# Nanobody design against maltose O-acetyltransferase

Target sequence, maltose O-acetyltransferase (possibly a single domain): MIQPPFFCDYGYNIHAGPGVFMNFNCVILDVCPVYIGAGTMFGPAVQVLTATHPIDAAERARGPEYAKPIRIGRDCWIGGAAIIQPGVTIGDRCIVGAGAVVTKDVPDDTIVVGNPARPLVK

Starting nanobody (VHH) sequence: QVQLQESGGGLVQAGGSLRLSCAASEHISGIILLGWFRQAPGKEREFVAAIEASGGSTYYADSVKGRFTISRDNAKRTQYLQMSSLKPEDTAVYYCAAWAAVEDSEYVRAKRYWGQGTQVTVSS

Co-folded model of the target and the binder:
């Protein structure tokens, strides 16, 4: 279930399990495969970015694009305005705080917040 | 240990209303999101509605917008799904769910709770 507006590159590289919900304004750049496990929910304006450009200015000016697949597990809550960077694997039953920028893998049953996202500590 | 239990399901005529309840067997600290899902015979489980614990923001599947309302009563440890203008295509087993933050040593872990489901049948 995806609420419009919704934006993607191809669409056919998005593999979502049953019961997945995406609120409006989500963006999935599916230059590489994106896998989303069953029951995972996205708040509004979540960005799943399999593609980025090089940090090096000269290389970026020549136009290369880097893409790495993204995997999001089952039964997650991805908070509104979160950004998932290329190549990230998010485990099952995770919570991504609103506005978090996920740059590294997230183990199962973990809550991450912030930019860059870090496990929530007590 | 914590169990969610749905109630309020049943048979209703098209155009009718039902109110589903979901109660926790004990207090769940750290609730972030409460929600409802449904599964019709021969179909995949689908999202219906959710409500955030902080701020009360609500989310609805397009198929139920304007007809269903999710709410909660923290004092009673209960969430509700008020269903109006029911259609035969709303026939399904309805499941409640909760996402909670629980402490685990140095970190806070996510945990998801499910109910057992309640049948809703809408006759034409």
């Amino acid at each position: 279930m995806i609420q419009p507006p919704f934006f993607c590159d191809y669409g056919y590289n998005i593999h979502a399990g049953p019961g997945v919900f995406m609120n409006f304004n989500c963006v999935i750049l599916d230059v590489c495969p994106v896998y989303i496990g069953a029951g995972t929910m996205f708040g509004p304006a979540v960005q799943v970015l399999t593609a980025t450009h090089p940090i090096d200015a000269a290389e970026r000016a020549r136009g290369p694009e880097y893409a790495k697949p993204i995997r999001i597990g089952r039964d997650c809550w991805i908070g509104g305005a979160a950004i998932i960077q290329p190549g990230v694997t998010i485990g099952d039953r995770c919570i991504v705080g609103a506005g978090a920028v996920v740059t590294k893998d997230v183990p199962d049953d973990t809550i991450v917040v912030g930019n860059p996202a870090r496990p929530l500590v007590k | 240990q914590v169990q969610l239990q749905e109630s309020g399901g049943g048979l209703v005529q098209a155009g009718g209303s039902l109110r589903l309840s979901c109660a926790a067997s004990e207090h769940i600290s750290g609730i972030i999101l409460l929600g409802w899902f449904r599964q019709a015979p021969g179909k995949e489980r689908e999202f219906v509605a959710a409500i955030e614990a902080s701020g009360g923001s609500t989310y609805y599947a397009d198929s139920v917008k304007g007809r269903f309302t999710i709410s909660r009563d923290n004092a009673k440890r209960t969430q509700y799904l008020q269903m109006s203008s029911l259609k035969p295509e709303d026939t399904a087993v309805y499941y409640c769910a909760a996402w909670a933050a629980v402490e685990d040593s140095e970190y806070v872990r996510a945990k998801r709770y499910w109910g057992q489901g309640t049948q809703v049948t809408v006759s034409s």

The site lay on loops of the target and included a largely hydrophobic patch (F21, M41, W77, I95), the charged residues D75 and R93, and both ends of the chain. The starting nanobody met it with all three CDRs and several framework residues. Numbering is sequential along each chain and follows no antibody scheme.

All structures and outcomes here came from modelling, so they are plausible predictions that no experiment has checked. Each candidate was made by mutating the incumbent, the best nanobody up to that point, and was then compared with it.

## 1. Y59V and S105T

The first candidate combined Y59V in CDR2 with S105T in CDR3, and it scored below the starting design. Binder Y59 had rested against target F21, N23 and W77, while binder S105 had formed a backbone hydrogen bond with target K122. The mutant could not be placed reliably on the target. Valine has far less reach than tyrosine, which made it a suspect, but this pair could not separate the two mutations. Neither was kept.

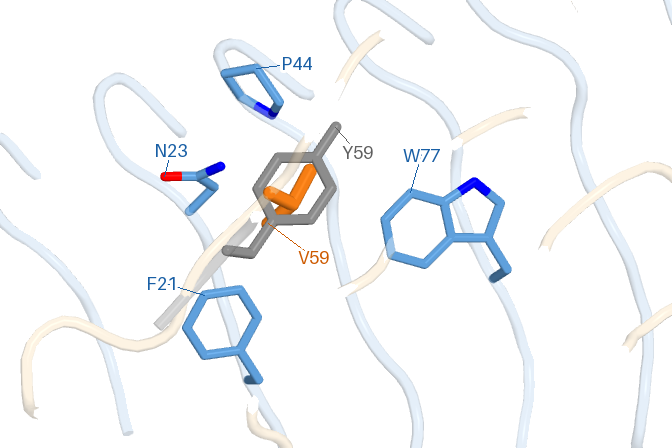
Y59V beside target F21, N23, P44 and W77, with the old side chain in gray, the new one in orange and target residues in blue. The close-ups each come from a single predicted structure, whose polar contacts are dashed; the text follows the consensus of the predictions, so the two can differ.

## 2. Y59R

For Y59R alone, the predicted effect was negative. The model again found no dependable binding arrangement, so the tyrosine's contacts with target F21, N23 and W77 could not be compared with new ones. Arginine is long but flexible and charged, and it was probably a poor substitute for a rigid ring next to two aromatic residues. Tyrosine stayed.

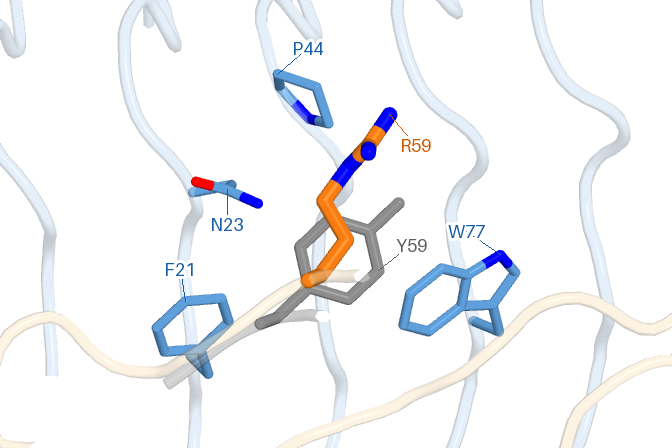
Y59R with target F21, N23, P44 and W77.

## 3. L33I and S105T

Pairing L33I in CDR1 with S105T left the candidate about level with the incumbent. Binder L33 had touched target M41 and W77, whereas isoleucine reached only W77. Binder T105 merely grazed target K122, without the earlier hydrogen bond. Binder D62, Y107 and A110 also lost their packing against target M1, V121 and C94, respectively. The contacts did not explain why these losses cost so little. The starting design remained the incumbent.

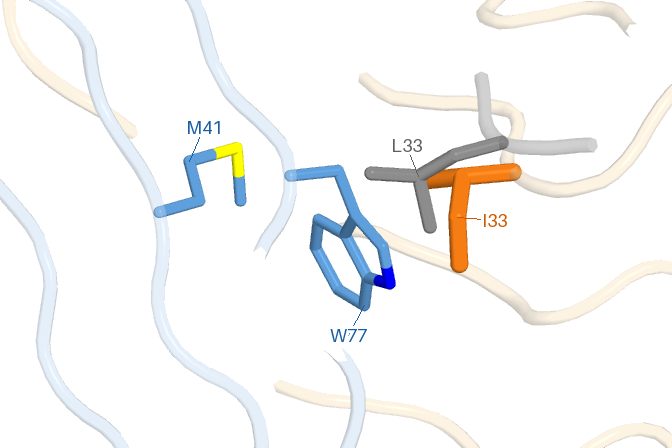
L33I next to target M41 and W77.

## 4. I32V and S54I

With I32V in CDR1 and S54I in CDR2, the modelled interface improved. Valine, one carbon smaller than isoleucine, still sat against target I95. Binder position 54 had no consistent contact with the target before or after. Nearby, binder E52 began to pack against target W77, while binder D62 moved off target M1. A small resettling of the loops around W77 may have helped, though neither mutation could be credited alone. Both were carried forward.

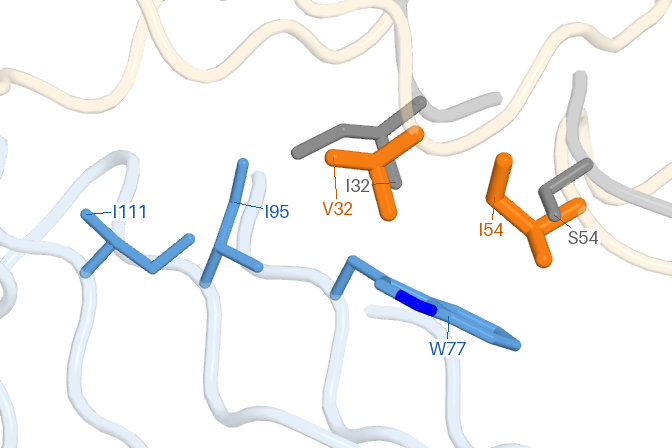
I32V and S54I, shown with target W77, I95 and I111.

## 5. R112V

R112V, late in CDR3, scored far above the incumbent. The arginine had lain against target D75 and formed a salt bridge with it. Valine gave that up and packed against target R93. Elsewhere, binder R45 gained a hydrogen bond between its backbone and that of target G19, and binder D62 replaced A61 in contact with target M1.

The salt bridge was evidently dispensable. One possible reason is that binder R45 already paired with target D75, while a second arginine brought bulk and positive charge close to target R93. A compact, neutral side chain may have let the nanobody seat better. This candidate became the incumbent.

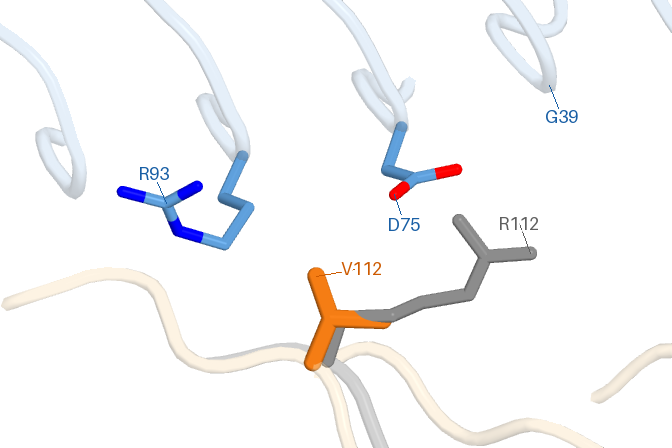
R112V among target G39, D75 and R93.

## 6. A110R

The modelled interface deteriorated sharply with A110R in CDR3. Binder A110 had nestled against target C94, I95, D109 and T110, and its backbone had hydrogen-bonded to that of D109. No trustworthy complex emerged with arginine. Such a close approach of two backbones probably left room for little more than a methyl group, so a large side chain would hold them apart. Alanine was retained.

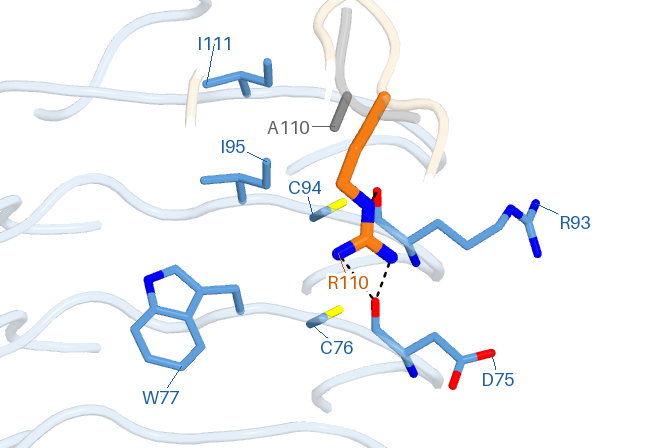
A110R with surrounding target residues, including R93, C94, I95 and I111.

## 7. Y59E

Y59E had a strongly negative predicted effect. In the incumbent, binder Y59 spanned target F21, N23, P44 and W77. Glutamate kept the first two and added a hydrogen bond to N23, but it lost P44 and W77. The new bond apparently could not make up for the missing ring. Together with the valine and arginine candidates, this suggested that the position needed a broad aromatic surface. The mutation was dropped.

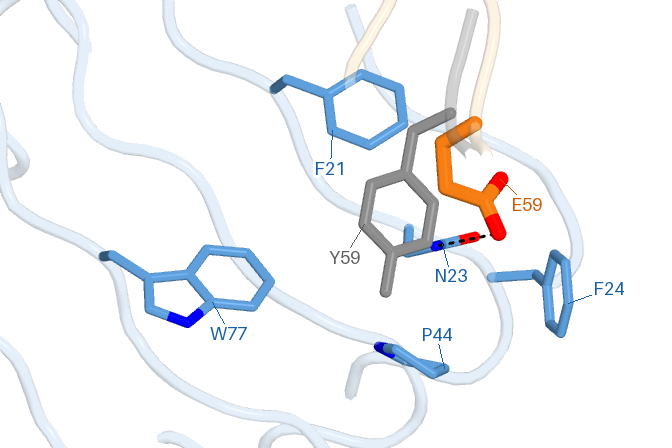
Y59E facing target F21, N23, F24, P44 and W77.

## 8. S105T

On its own, S105T had an essentially neutral predicted effect. Threonine preserved the backbone hydrogen bond with target K122, and its extra methyl group added no contact. This tolerance pointed to Y59V as the likelier cause of the decline in candidate 1, although the background had since changed. The incumbent kept its serine.

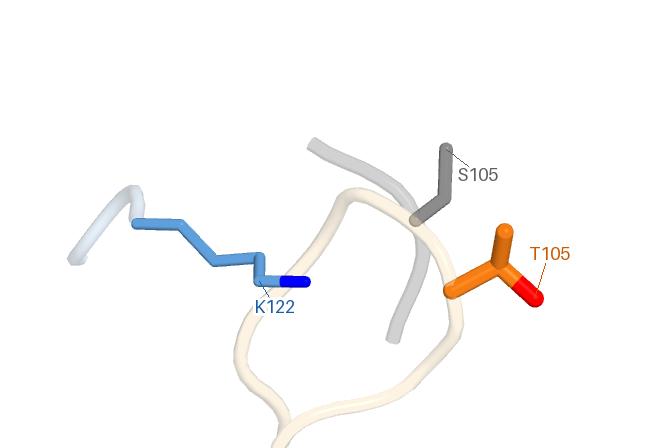
S105T beside target K122.

## 9. W99F

The candidate carrying W99F in CDR3 scored below the incumbent. Binder W99 had packed against target M41, W77 and I95 and hydrogen-bonded to the backbone of target D75. Phenylalanine held on to M41 and W77 only, although binder V108 picked up a contact with target V121. The smaller ring lacks the indole NH, so the loss of both reach and a hydrogen-bond donor probably accounted for the result. Tryptophan stayed.

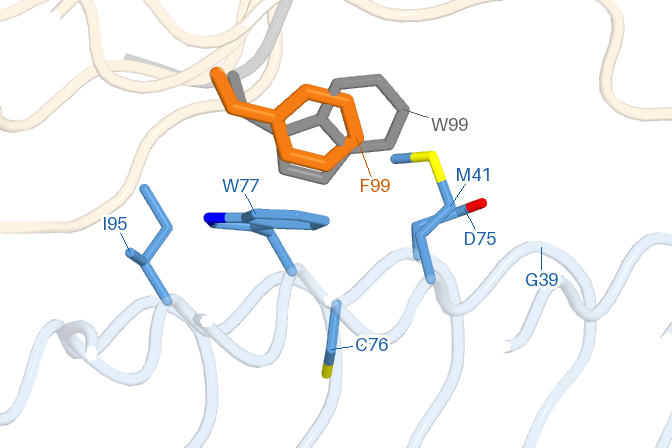
W99F with target residues including M41, D75, W77 and I95.

## 10. E103D

E103D in CDR3 left the modelled interface about as good as before. Both glutamate and aspartate lay against target K122. The salt bridge seen here in the starting design was already absent from the incumbent, which may explain why shortening the acid mattered so little. The mutation was not adopted.

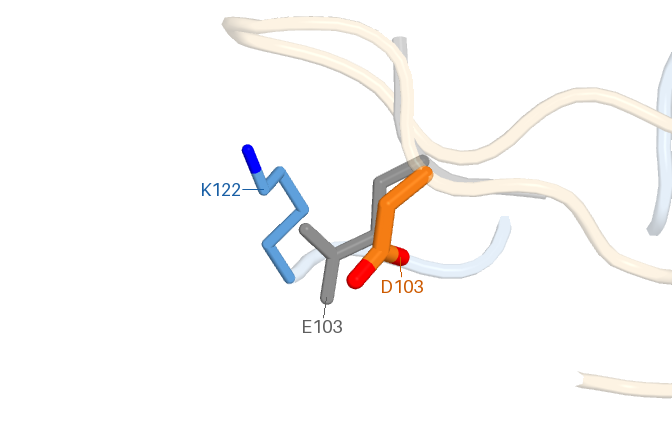
E103D next to target K122.

## 11. L33I

Tried without a second mutation, L33I had a positive predicted effect. Leucine and isoleucine both touched target M41 and W77, so the contacts alone did not explain the gain. Branching closer to the backbone may have given a better fit on this hydrophobic patch. In candidate 3, the same isoleucine had missed M41 and brought no gain, which suggested that its value depended on the rest of the nanobody. It joined the incumbent.

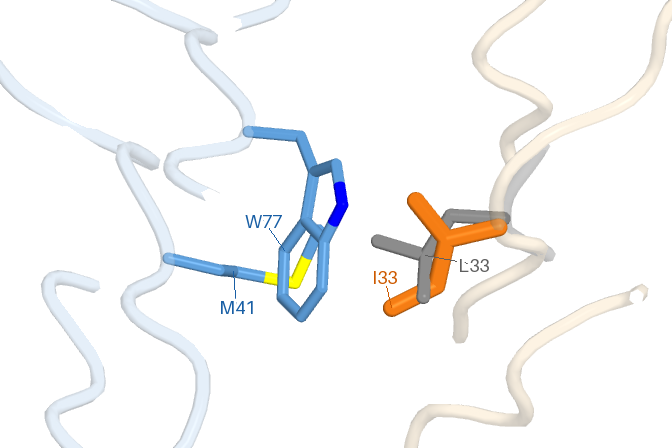
L33I against target M41 and W77.

## 12. S29P

With S29P in CDR1, the candidate scored about the same as the incumbent. Neither residue made lasting contact with the target. Binder E106, in CDR3, regained a main-chain hydrogen bond with target K122, to no evident benefit. The loop seemed to tolerate proline's rigidity, but the mutation was not carried forward.

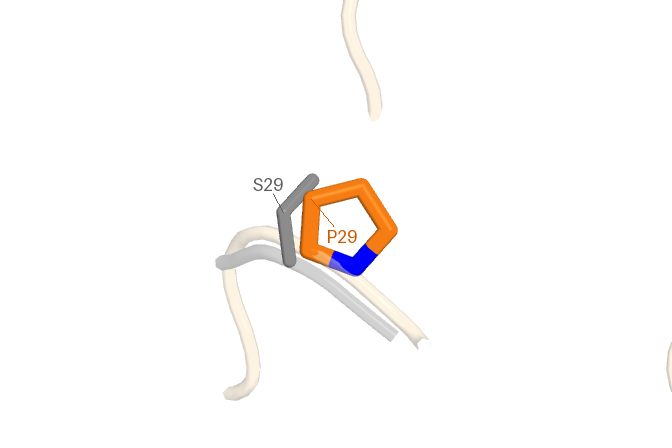
S29P, with no target residue near enough to be drawn.

## 13. A110R

A110R was tried again, now alongside I33, and the predicted effect was heavily negative. Binder A110 had by then added target I111 to its contacts with C94, I95, D109 and T110, and it still made the backbone hydrogen bond to D109. Arginine once more left the complex without a reliable arrangement, consistent with a space too tight for it. The incumbent stood.

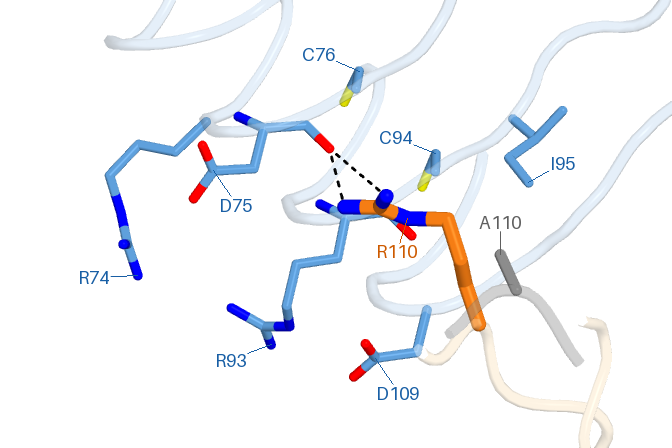
A110R near target residues including R93, C94, I95 and D109.

## 14. E52L and A101W

E52L in CDR2 together with A101W in CDR3 scored far below the incumbent. Binder E52 had packed against target W77, and binder A101 had only brushed target I95 and I111. The mutant yielded no convincing placement. Tryptophan may have been too bulky for the gap beside the two isoleucines, or leucine may have disturbed the packing at W77. The causes could not be separated, and both mutations were discarded.

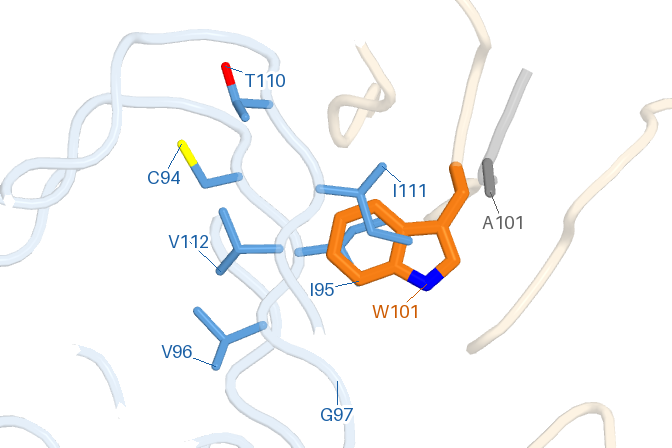
A101W laid onto the earlier design's pose, near target residues including I95, T110 and I111.

## 15. Y59D and V112I

When Y59D was combined with V112I, the modelled interface deteriorated severely. Binder Y59 had covered target F21, N23, P44 and W77, and binder V112 had touched target R93. The model could not settle on a position for the mutant. Replacing the ring with a short acid was the likelier cause, given the earlier results at position 59, but V112I was not tested alone. Neither was kept.

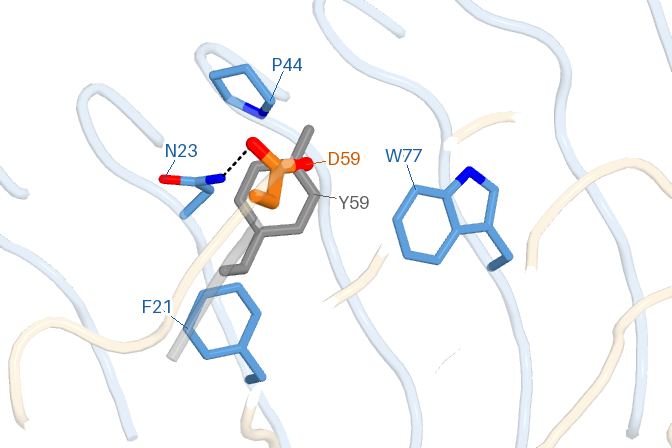
Y59D with target F21, N23, P44 and W77.

## 16. D104E

The predicted effect of D104E in CDR3 was negligible. Neither acid engaged the target consistently, so lengthening the side chain while keeping its charge presumably had little to alter. Aspartate remained.

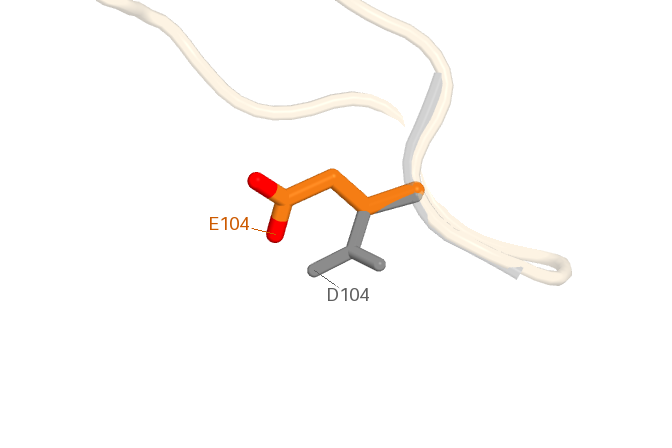
D104E, with no target residue within drawing range.

## 17. A110H

A110H scored far below the incumbent. Alanine had fitted among target C94, I95, D109, T110 and I111, with its backbone bonded to D109, whereas histidine gave no dependable complex. Histidine is usually uncharged, so its resemblance to the arginine result suggested that size was the main obstacle. The mutation was rejected.

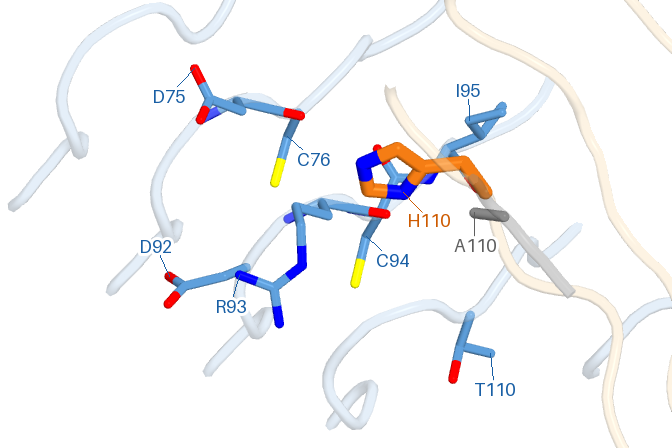
A110H laid onto the earlier design's pose, near target residues including R93, C94, I95 and T110.

## 18. S105R

S105R left the candidate roughly even with the incumbent. The backbone hydrogen bond with target K122 disappeared, and arginine found no regular partner. That bond therefore seemed to contribute little, perhaps because it involved the mobile end of the target chain. Serine was retained.

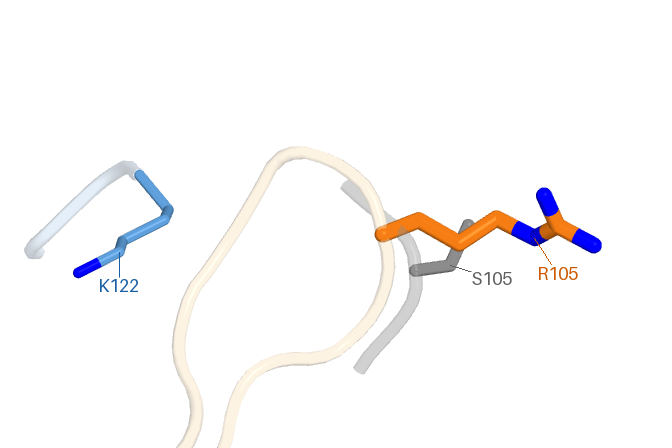
S105R near target K122.

## The final design

The best design overall was candidate 11, which carried I32V, L33I, S54I and R112V. It scored far above the starting nanobody, and its interface was predicted with confidence.

Final nanobody sequence: QVQLQESGGGLVQAGGSLRLSCAASEHISGIVILGWFRQAPGKEREFVAAIEAIGGSTYYADSVKGRFTISRDNAKRTQYLQMSSLKPEDTAVYYCAAWAAVEDSEYVRAKVYWGQGTQVTVSS

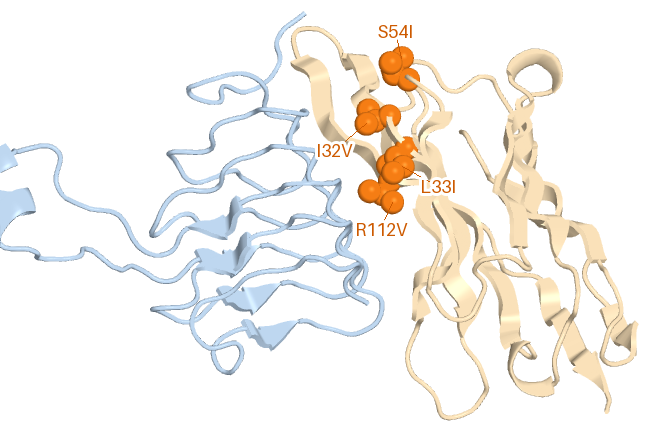
The whole final complex, with the target in pale blue, the binder in pale orange and side chains that differ from the start as orange spheres.

## What the predictions favored

The predictions favored two large aromatic residues on the binder. Y59 covered target F21, N23, P44 and W77, and every candidate that replaced it scored lower. W99 spanned target M41, W77 and I95 and added a hydrogen bond to the backbone of target D75, which phenylalanine could not supply.

Around these, compact hydrophobic side chains did best. Binder position 110 appeared to need something as small as alanine to keep its backbone against target D109. At binder position 112, valine beside target R93 was much preferred to arginine, despite the lost salt bridge. Isoleucine suited binder position 33 in the later background, while V32 and I54 were supported only as a pair.

Binder F37 and F47 on target M41, R45 on target D75, and V108 along the target's C-terminal stretch also contributed contacts, though none was mutated. Binder positions 29 and 103 to 105 tolerated the substitutions tried and offered no gain. The predictions argued against bulk at 110, arginine at 112, a smaller ring at 99, the E52L and A101W pair, and trading the ring at 59 for a small or charged side chain.